The binder covers a largely helical surface on a LysR substrate-binding domain-containing protein from Mesorhizobium. Phenylalanines and leucines make much of this surface hydrophobic, and the neighbouring loops and strands add polar and charged groups.

Target sequence: MPAALFRRSTARVELTAAGEGFLIDARRILALNEQAIARVSGQQVAGQVRIGVMEDYGTKILPRLLSGIAERFPLVQVEMEIGLTARLLKRLGSSFDAVIAMHPEGTTEGDLICRERAIWAAAATRAVEELDLLPVALSSPDCLFRSWAIEALNKAGRPWRLAYVSPSLSATEAIVEQGLAVTVVKGSMLAPGLRDVHPGRHVPPLPGAEIRLHHAATSSASAALVVEHLAQRLRLSALGS

The starting design is a helical minibinder of 77 residues: MTPRQIGGQLAFSVLRAPGLTLQQKLTYLQLIQVQIDVLQRGIDPDEAIRATARRYGVSEDEARRMYDEVEAEFRRH

Every structure and outcome here reflects a computed view of the interface rather than a laboratory measurement. Each step makes substitutions in the binder and compares the variant with the baseline, the best design up to that point.

Leu20Phe — predicted call: no real difference. Binder Leu20 sits in the loop after helix 1 and rests against target Leu5. Phenylalanine keeps that contact and also reaches target Arg8, but the extra reach brings no evident benefit, and leucine stays.

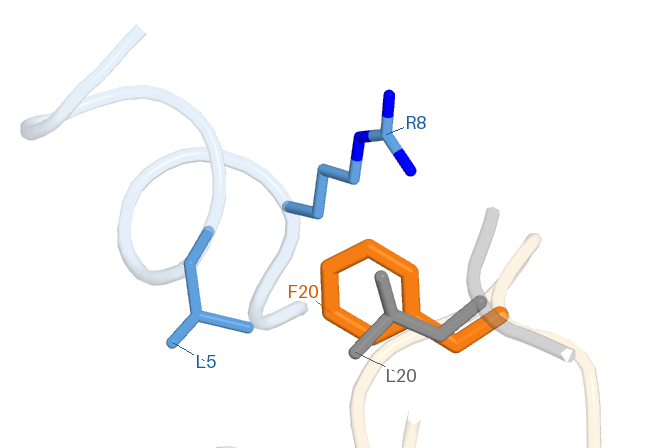
Leu20Phe beside target Leu5 and Arg8, with the old side chain in gray, the new one in orange and target residues in blue. Throughout, dashed lines are the polar contacts of just the one model drawn; the discussion ignores those that don't recur across predictions.

The next step looks at Ala48Glu, which is predicted to reduce binding sharply. Binder Ala48, in helix 3, only grazes target Ala217 and Thr218, yet with glutamate the binder cannot be placed reliably. A longer, charged side chain may not fit so close to this target loop. Alanine stays.

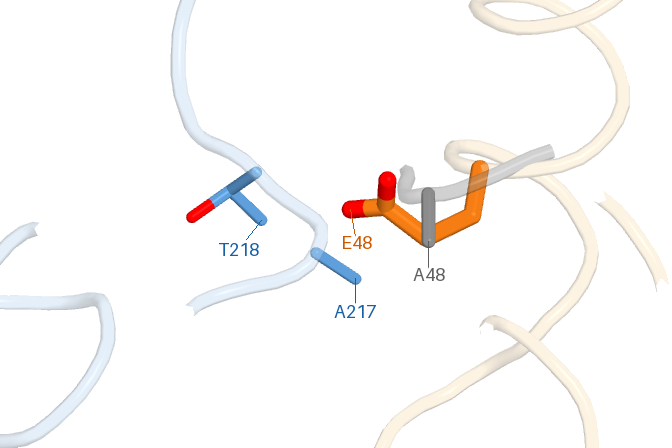
Ala48Glu with target Ala217 and Thr218.

With Arg4Glu in place, the binder is expected to hold the target far more loosely. Arg4, in binder helix 1, forms a salt bridge with target Asp111, hydrogen bonds to the backbone of target Gly110, and lies against target Glu20, Leu23 and Glu109. The variant has no dependable pose. Although target Arg27 and Arg212 are close by, the acidic groups probably dominate this site and repel a glutamate. The baseline stands.

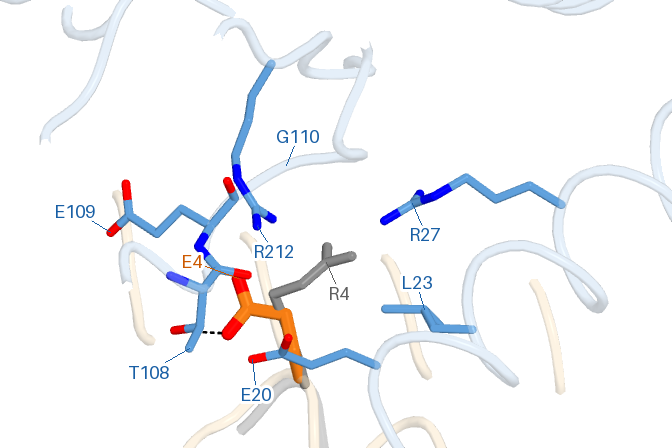
Arg4Glu among target Glu20, Leu23, Arg27, Glu109, Gly110 and Arg212.

Gln5Glu/Leu10Ile/Gln30Phe/Asp37Glu — predicted call: far worse. In binder helix 1, Gln5 brushes target Thr16 and Gly19 while Leu10 meets target Phe6. In helix 2, Gln30 and Asp37 both hydrogen bond to the backbone of target Ala217. No convincing complex emerges for the variant. Disturbing those bonds could contribute, but the effects of the four substitutions cannot be separated, and none is kept.

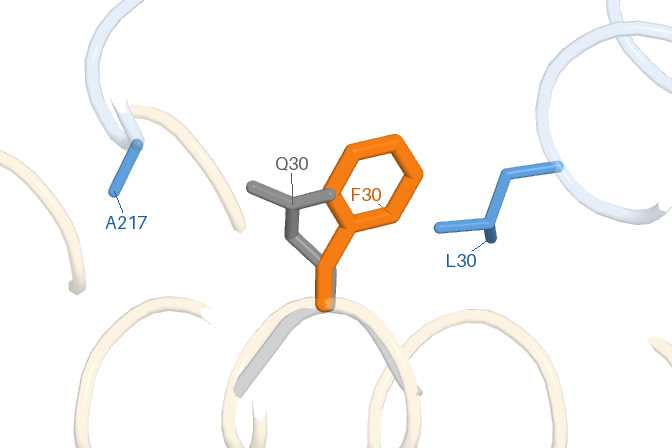
Gln30Phe near target Leu30 and Ala217, with the variant laid onto the earlier design's pose.

For Arg4Leu, the prediction is greatly reduced binding. Leucine can supply neither the salt bridge to target Asp111 nor the hydrogen bond to target Gly110, and the binder's placement is again uncertain. Since a neutral replacement also fares badly, the arginine's own polar contacts seem to matter, beyond any repulsion of glutamate. Arg4 remains.

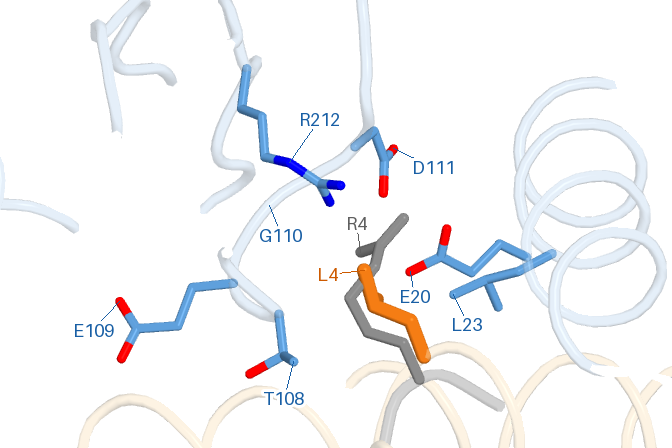
Arg4Leu among target Glu20, Leu23, Glu109, Gly110 and Asp111.

Once Leu29Trp is made, the binder is predicted to bind about as before. Leu29, in binder helix 2, touches target Leu30, whereas tryptophan spreads across target Phe22, Ala26, Ile29 and Leu30. This hydrophobic face apparently has room for a large ring without rewarding it, so the baseline is unchanged.

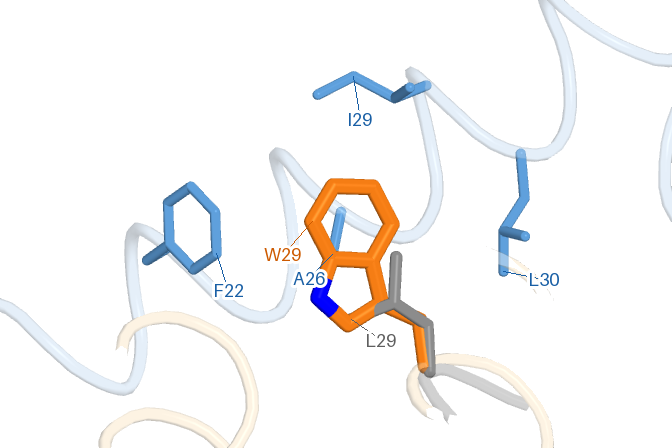
Leu29Trp against target Phe22, Ala26, Ile29 and Leu30.

Arg55Ser — predicted call: better. Arg55, in binder helix 3, leans on target Ala221. Serine keeps that contact, adds target Ser220 and hydrogen bonds to the backbone of target Ser219, so a short polar side chain may let this stretch settle closer. Contacts also move elsewhere: binder Gln9 gains a hydrogen bond to the backbone of target Leu15 and binder Ser13 meets target Phe6, while binder Arg4 and Ile36 lose target Leu23. This variant becomes the baseline.

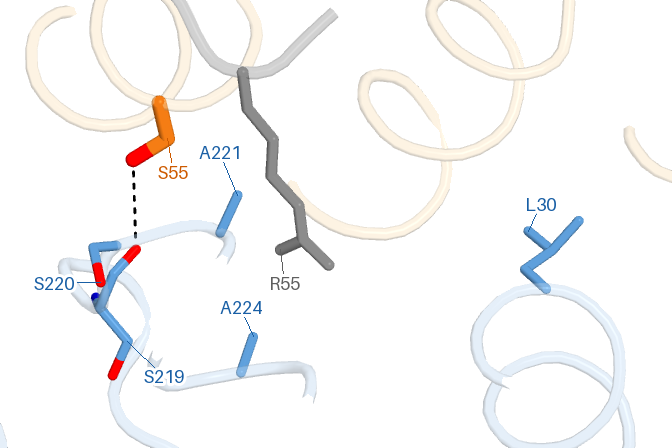
Arg55Ser with target Ser219, Ser220 and Ala221.

The next step looks at Ser13Phe, which is predicted to reduce binding greatly. Ser13, in binder helix 1, lies against target Phe6. Phenylalanine does the same and adds target Ser9, while binder Gln5 loses target Thr16. These small changes do not explain so large a drop, though the ring may be too bulky here. Serine stays.

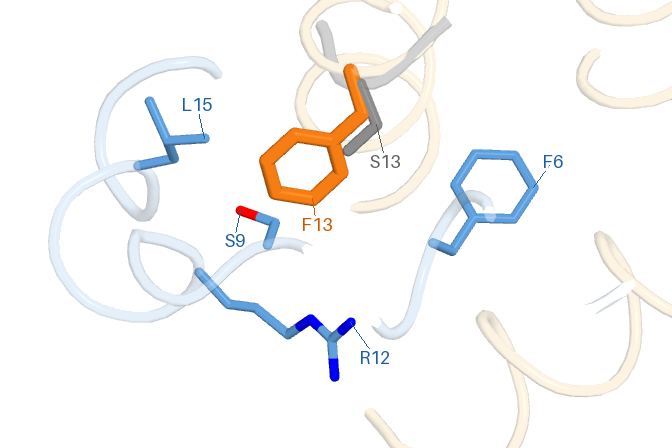
Ser13Phe near target Phe6, Ser9, Arg12 and Leu15.

With Gln33Met in place, the binder is expected to hold the target more tightly. Gln33, in binder helix 2, hydrogen bonds to target Arg27. Methionine gives up that bond and nestles against target Leu23, Ala26 and Arg27. A flexible nonpolar chain plausibly suits a patch formed by leucine, alanine and the hydrocarbon stem of arginine. Met33 joins Ser55 in the baseline.

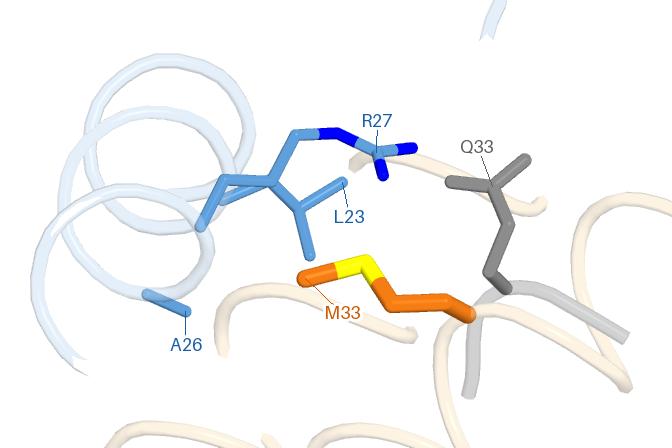
Gln33Met against target Leu23, Ala26 and Arg27.

Glu73Pro — predicted call: about the same. Glu73, near the end of binder helix 4, contacts target Phe6, while proline only skims target Pro2. Proline usually disrupts a helix, but it may cost little so near the chain's end, and the lost contact appears dispensable. The substitution is not carried forward.

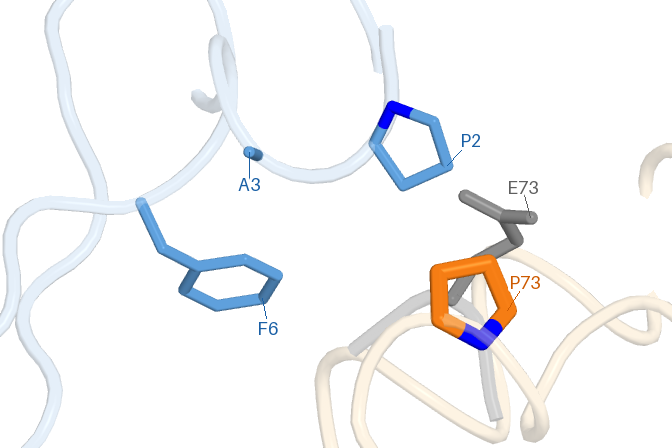
Glu73Pro near target Pro2, Ala3 and Phe6.

For Thr2Asn/Tyr28Leu/Ile32Ala/Glu73Tyr, the prediction is much weaker binding. Binder position 28 loses target Leu5 and Phe6, position 73 loses target Phe6, and position 2 gives up its faint contacts. The whole binder shifts, bringing its Ala32 onto target Phe22 and breaking the hydrogen bond from its Arg4 to target Gly110. That shift may account for the drop, but no single substitution can be blamed. The baseline stands.

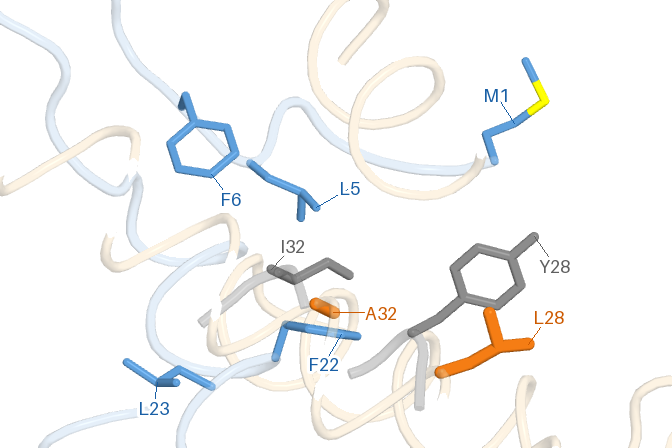
Tyr28Leu/Ile32Ala with target Leu5, Phe6, Phe22 and Leu23.

Once Gln30Leu is made, the binder is predicted to bind far more loosely. In this baseline, Gln30 of helix 2 sits at the fringe of target Leu30 and Ala217, and leucine settles against Leu30 alone. The contacts offer little explanation. The glutamine does hydrogen bond to the Ala217 backbone in the starting design, so a polar group may be preferred beside that target loop. Gln30 stays.

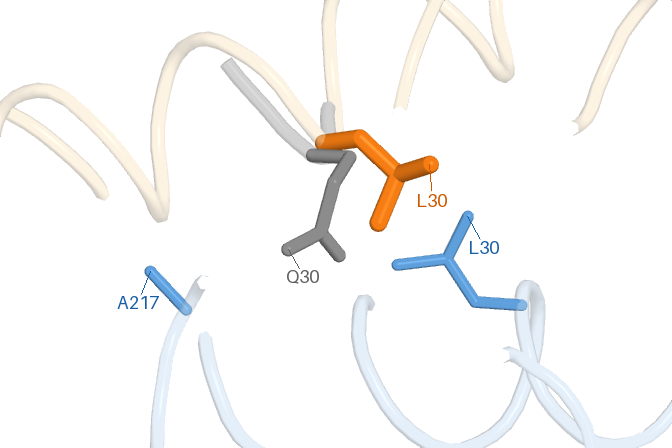
Gln30Leu with target Leu30 and Ala217.

Leu26Asn — predicted call: far worse. Leu26, in binder helix 2, rests on target Leu30 and Asn33. Asparagine keeps the Leu30 contact and forms a hydrogen bond to target Glu34. An amide must shed water to enter an interface, and the new bond probably repays neither that cost nor the loss of hydrophobic surface. Leucine is retained.

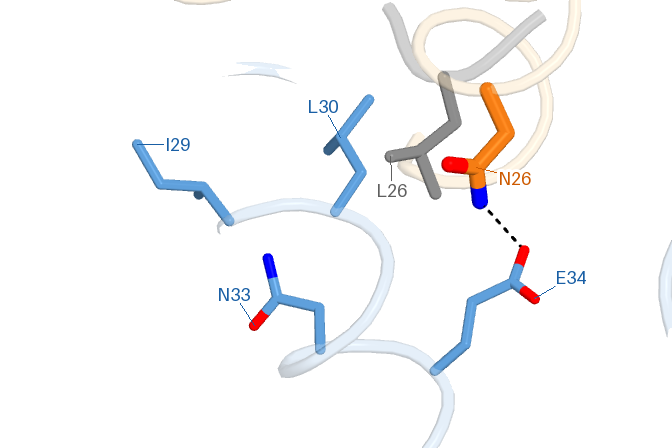
Leu26Asn beside target Ile29, Leu30, Asn33 and Glu34.

The next step looks at Tyr28Ser, which is predicted to do little to binding. Tyr28, in binder helix 2, covers target Leu5 and Phe6, while serine hardly reaches Leu5. The ring seems dispensable, although new contacts from binder Arg4, including a salt bridge to target Glu20, may offset its loss. The baseline keeps tyrosine.

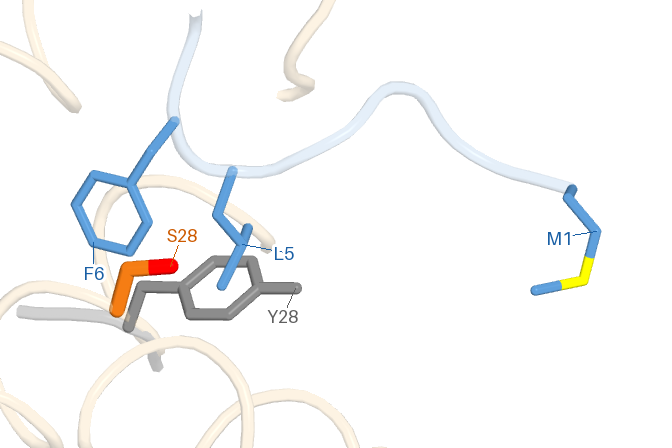
Tyr28Ser near target Met1, Leu5 and Phe6.

With Gly8Thr in place, the binder is expected to hold the target more loosely. Gly8, in binder helix 1, makes glancing contact with target Gly19, Phe22 and Leu23. Threonine presses on Phe22, while binder Gln5 loses target Thr16 and Glu20 and binder Leu29 loses target Ala26. The branched side chain may wedge the helices apart where glycine lets them approach. Glycine stays.

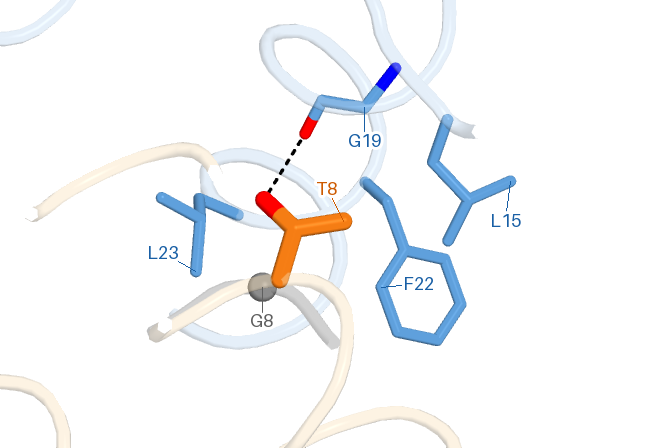
Gly8Thr facing target Leu15, Gly19, Phe22 and Leu23.

Leu29Ile — predicted call: no real difference. Isoleucine keeps target Leu30 but no longer reaches target Ala26. Together with the tryptophan result, this suggests that binder position 29 accepts hydrophobic side chains of quite different shapes. Leucine remains.

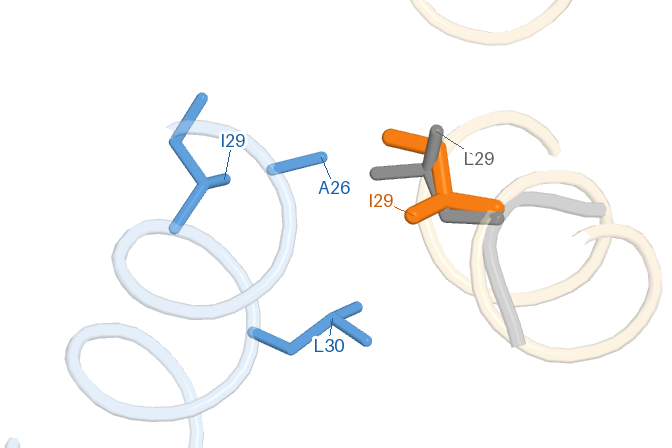
Leu29Ile against target Ala26, Ile29 and Leu30.

For Thr2Glu/Ser13Asp/Ile36Val/Asp37Ala, the prediction is enhanced binding. Glu2, in the binder's opening loop, lies against target Thr108, which threonine only brushes. Binder Asp13 makes firmer contact with target Phe6 than serine does and forms a salt bridge with target Arg12. In binder helix 2, Val36 draws back from target Leu23, and Ala37 gives up the hydrogen bond to the backbone of target Ala217. Elsewhere, binder Arg4 pairs with target Glu20, and binder Arg41 hydrogen bonds to the backbone of target Leu89. The new charge pair at position 13 is a plausible contributor, but no variant isolates it. All four substitutions are carried forward.

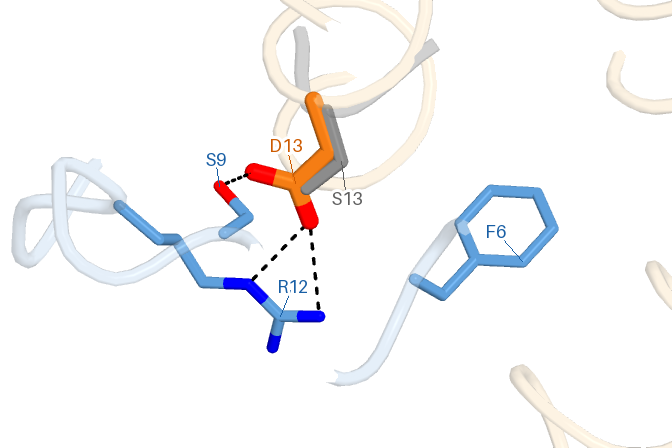
Ser13Asp with target Phe6, Ser9 and Arg12.

The best design overall carries Thr2Glu/Ser13Asp/Gln33Met/Ile36Val/Asp37Ala/Arg55Ser. Its interface is modelled with confidence, and it is predicted to bind far better than the starting design.

Final sequence: MEPRQIGGQLAFDVLRAPGLTLQQKLTYLQLIMVQVAVLQRGIDPDEAIRATARSYGVSEDEARRMYDEVEAEFRRH

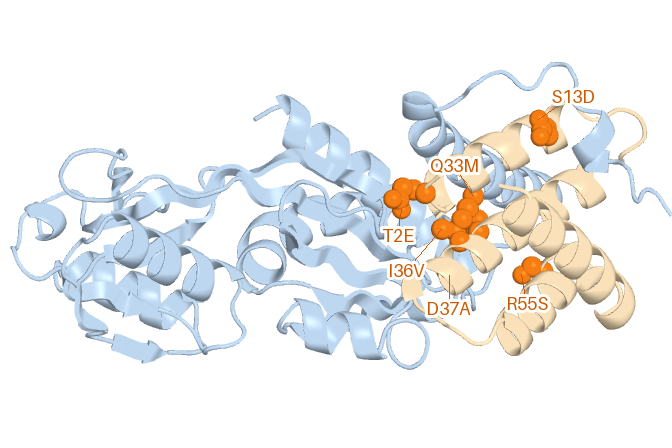
The whole final complex, with the target in pale blue, the binder in pale orange and the side chains that differ from the start as orange spheres.

For this target, the predictions favor a hydrophobic centre flanked by polar anchors. Binder Leu10 and Val14 cover target Phe6, and binder Ala11, Phe12 and Leu15 cover target Phe22, though none of these is tested alone. Binder helix 2 does best with leucine at 26 against target Leu30 and methionine at 33 against target Leu23, Ala26 and Arg27. The clearest polar anchor is arginine at 4, facing target Glu20, Gly110 and Asp111. Glutamine at 30 and serine at 55 are also favored, as is aspartate at 13 opposite target Arg12, though only as part of a group.

The predictions favor keeping binder positions 8 and 48 small, and avoiding an acidic or nonpolar replacement at 4, a bulky ring at 13, a polar residue at 26 and a hydrophobic one at 30. Positions 20, 28, 29 and 73 tolerate the single substitutions tried, but touching more of the target does not by itself improve predicted binding.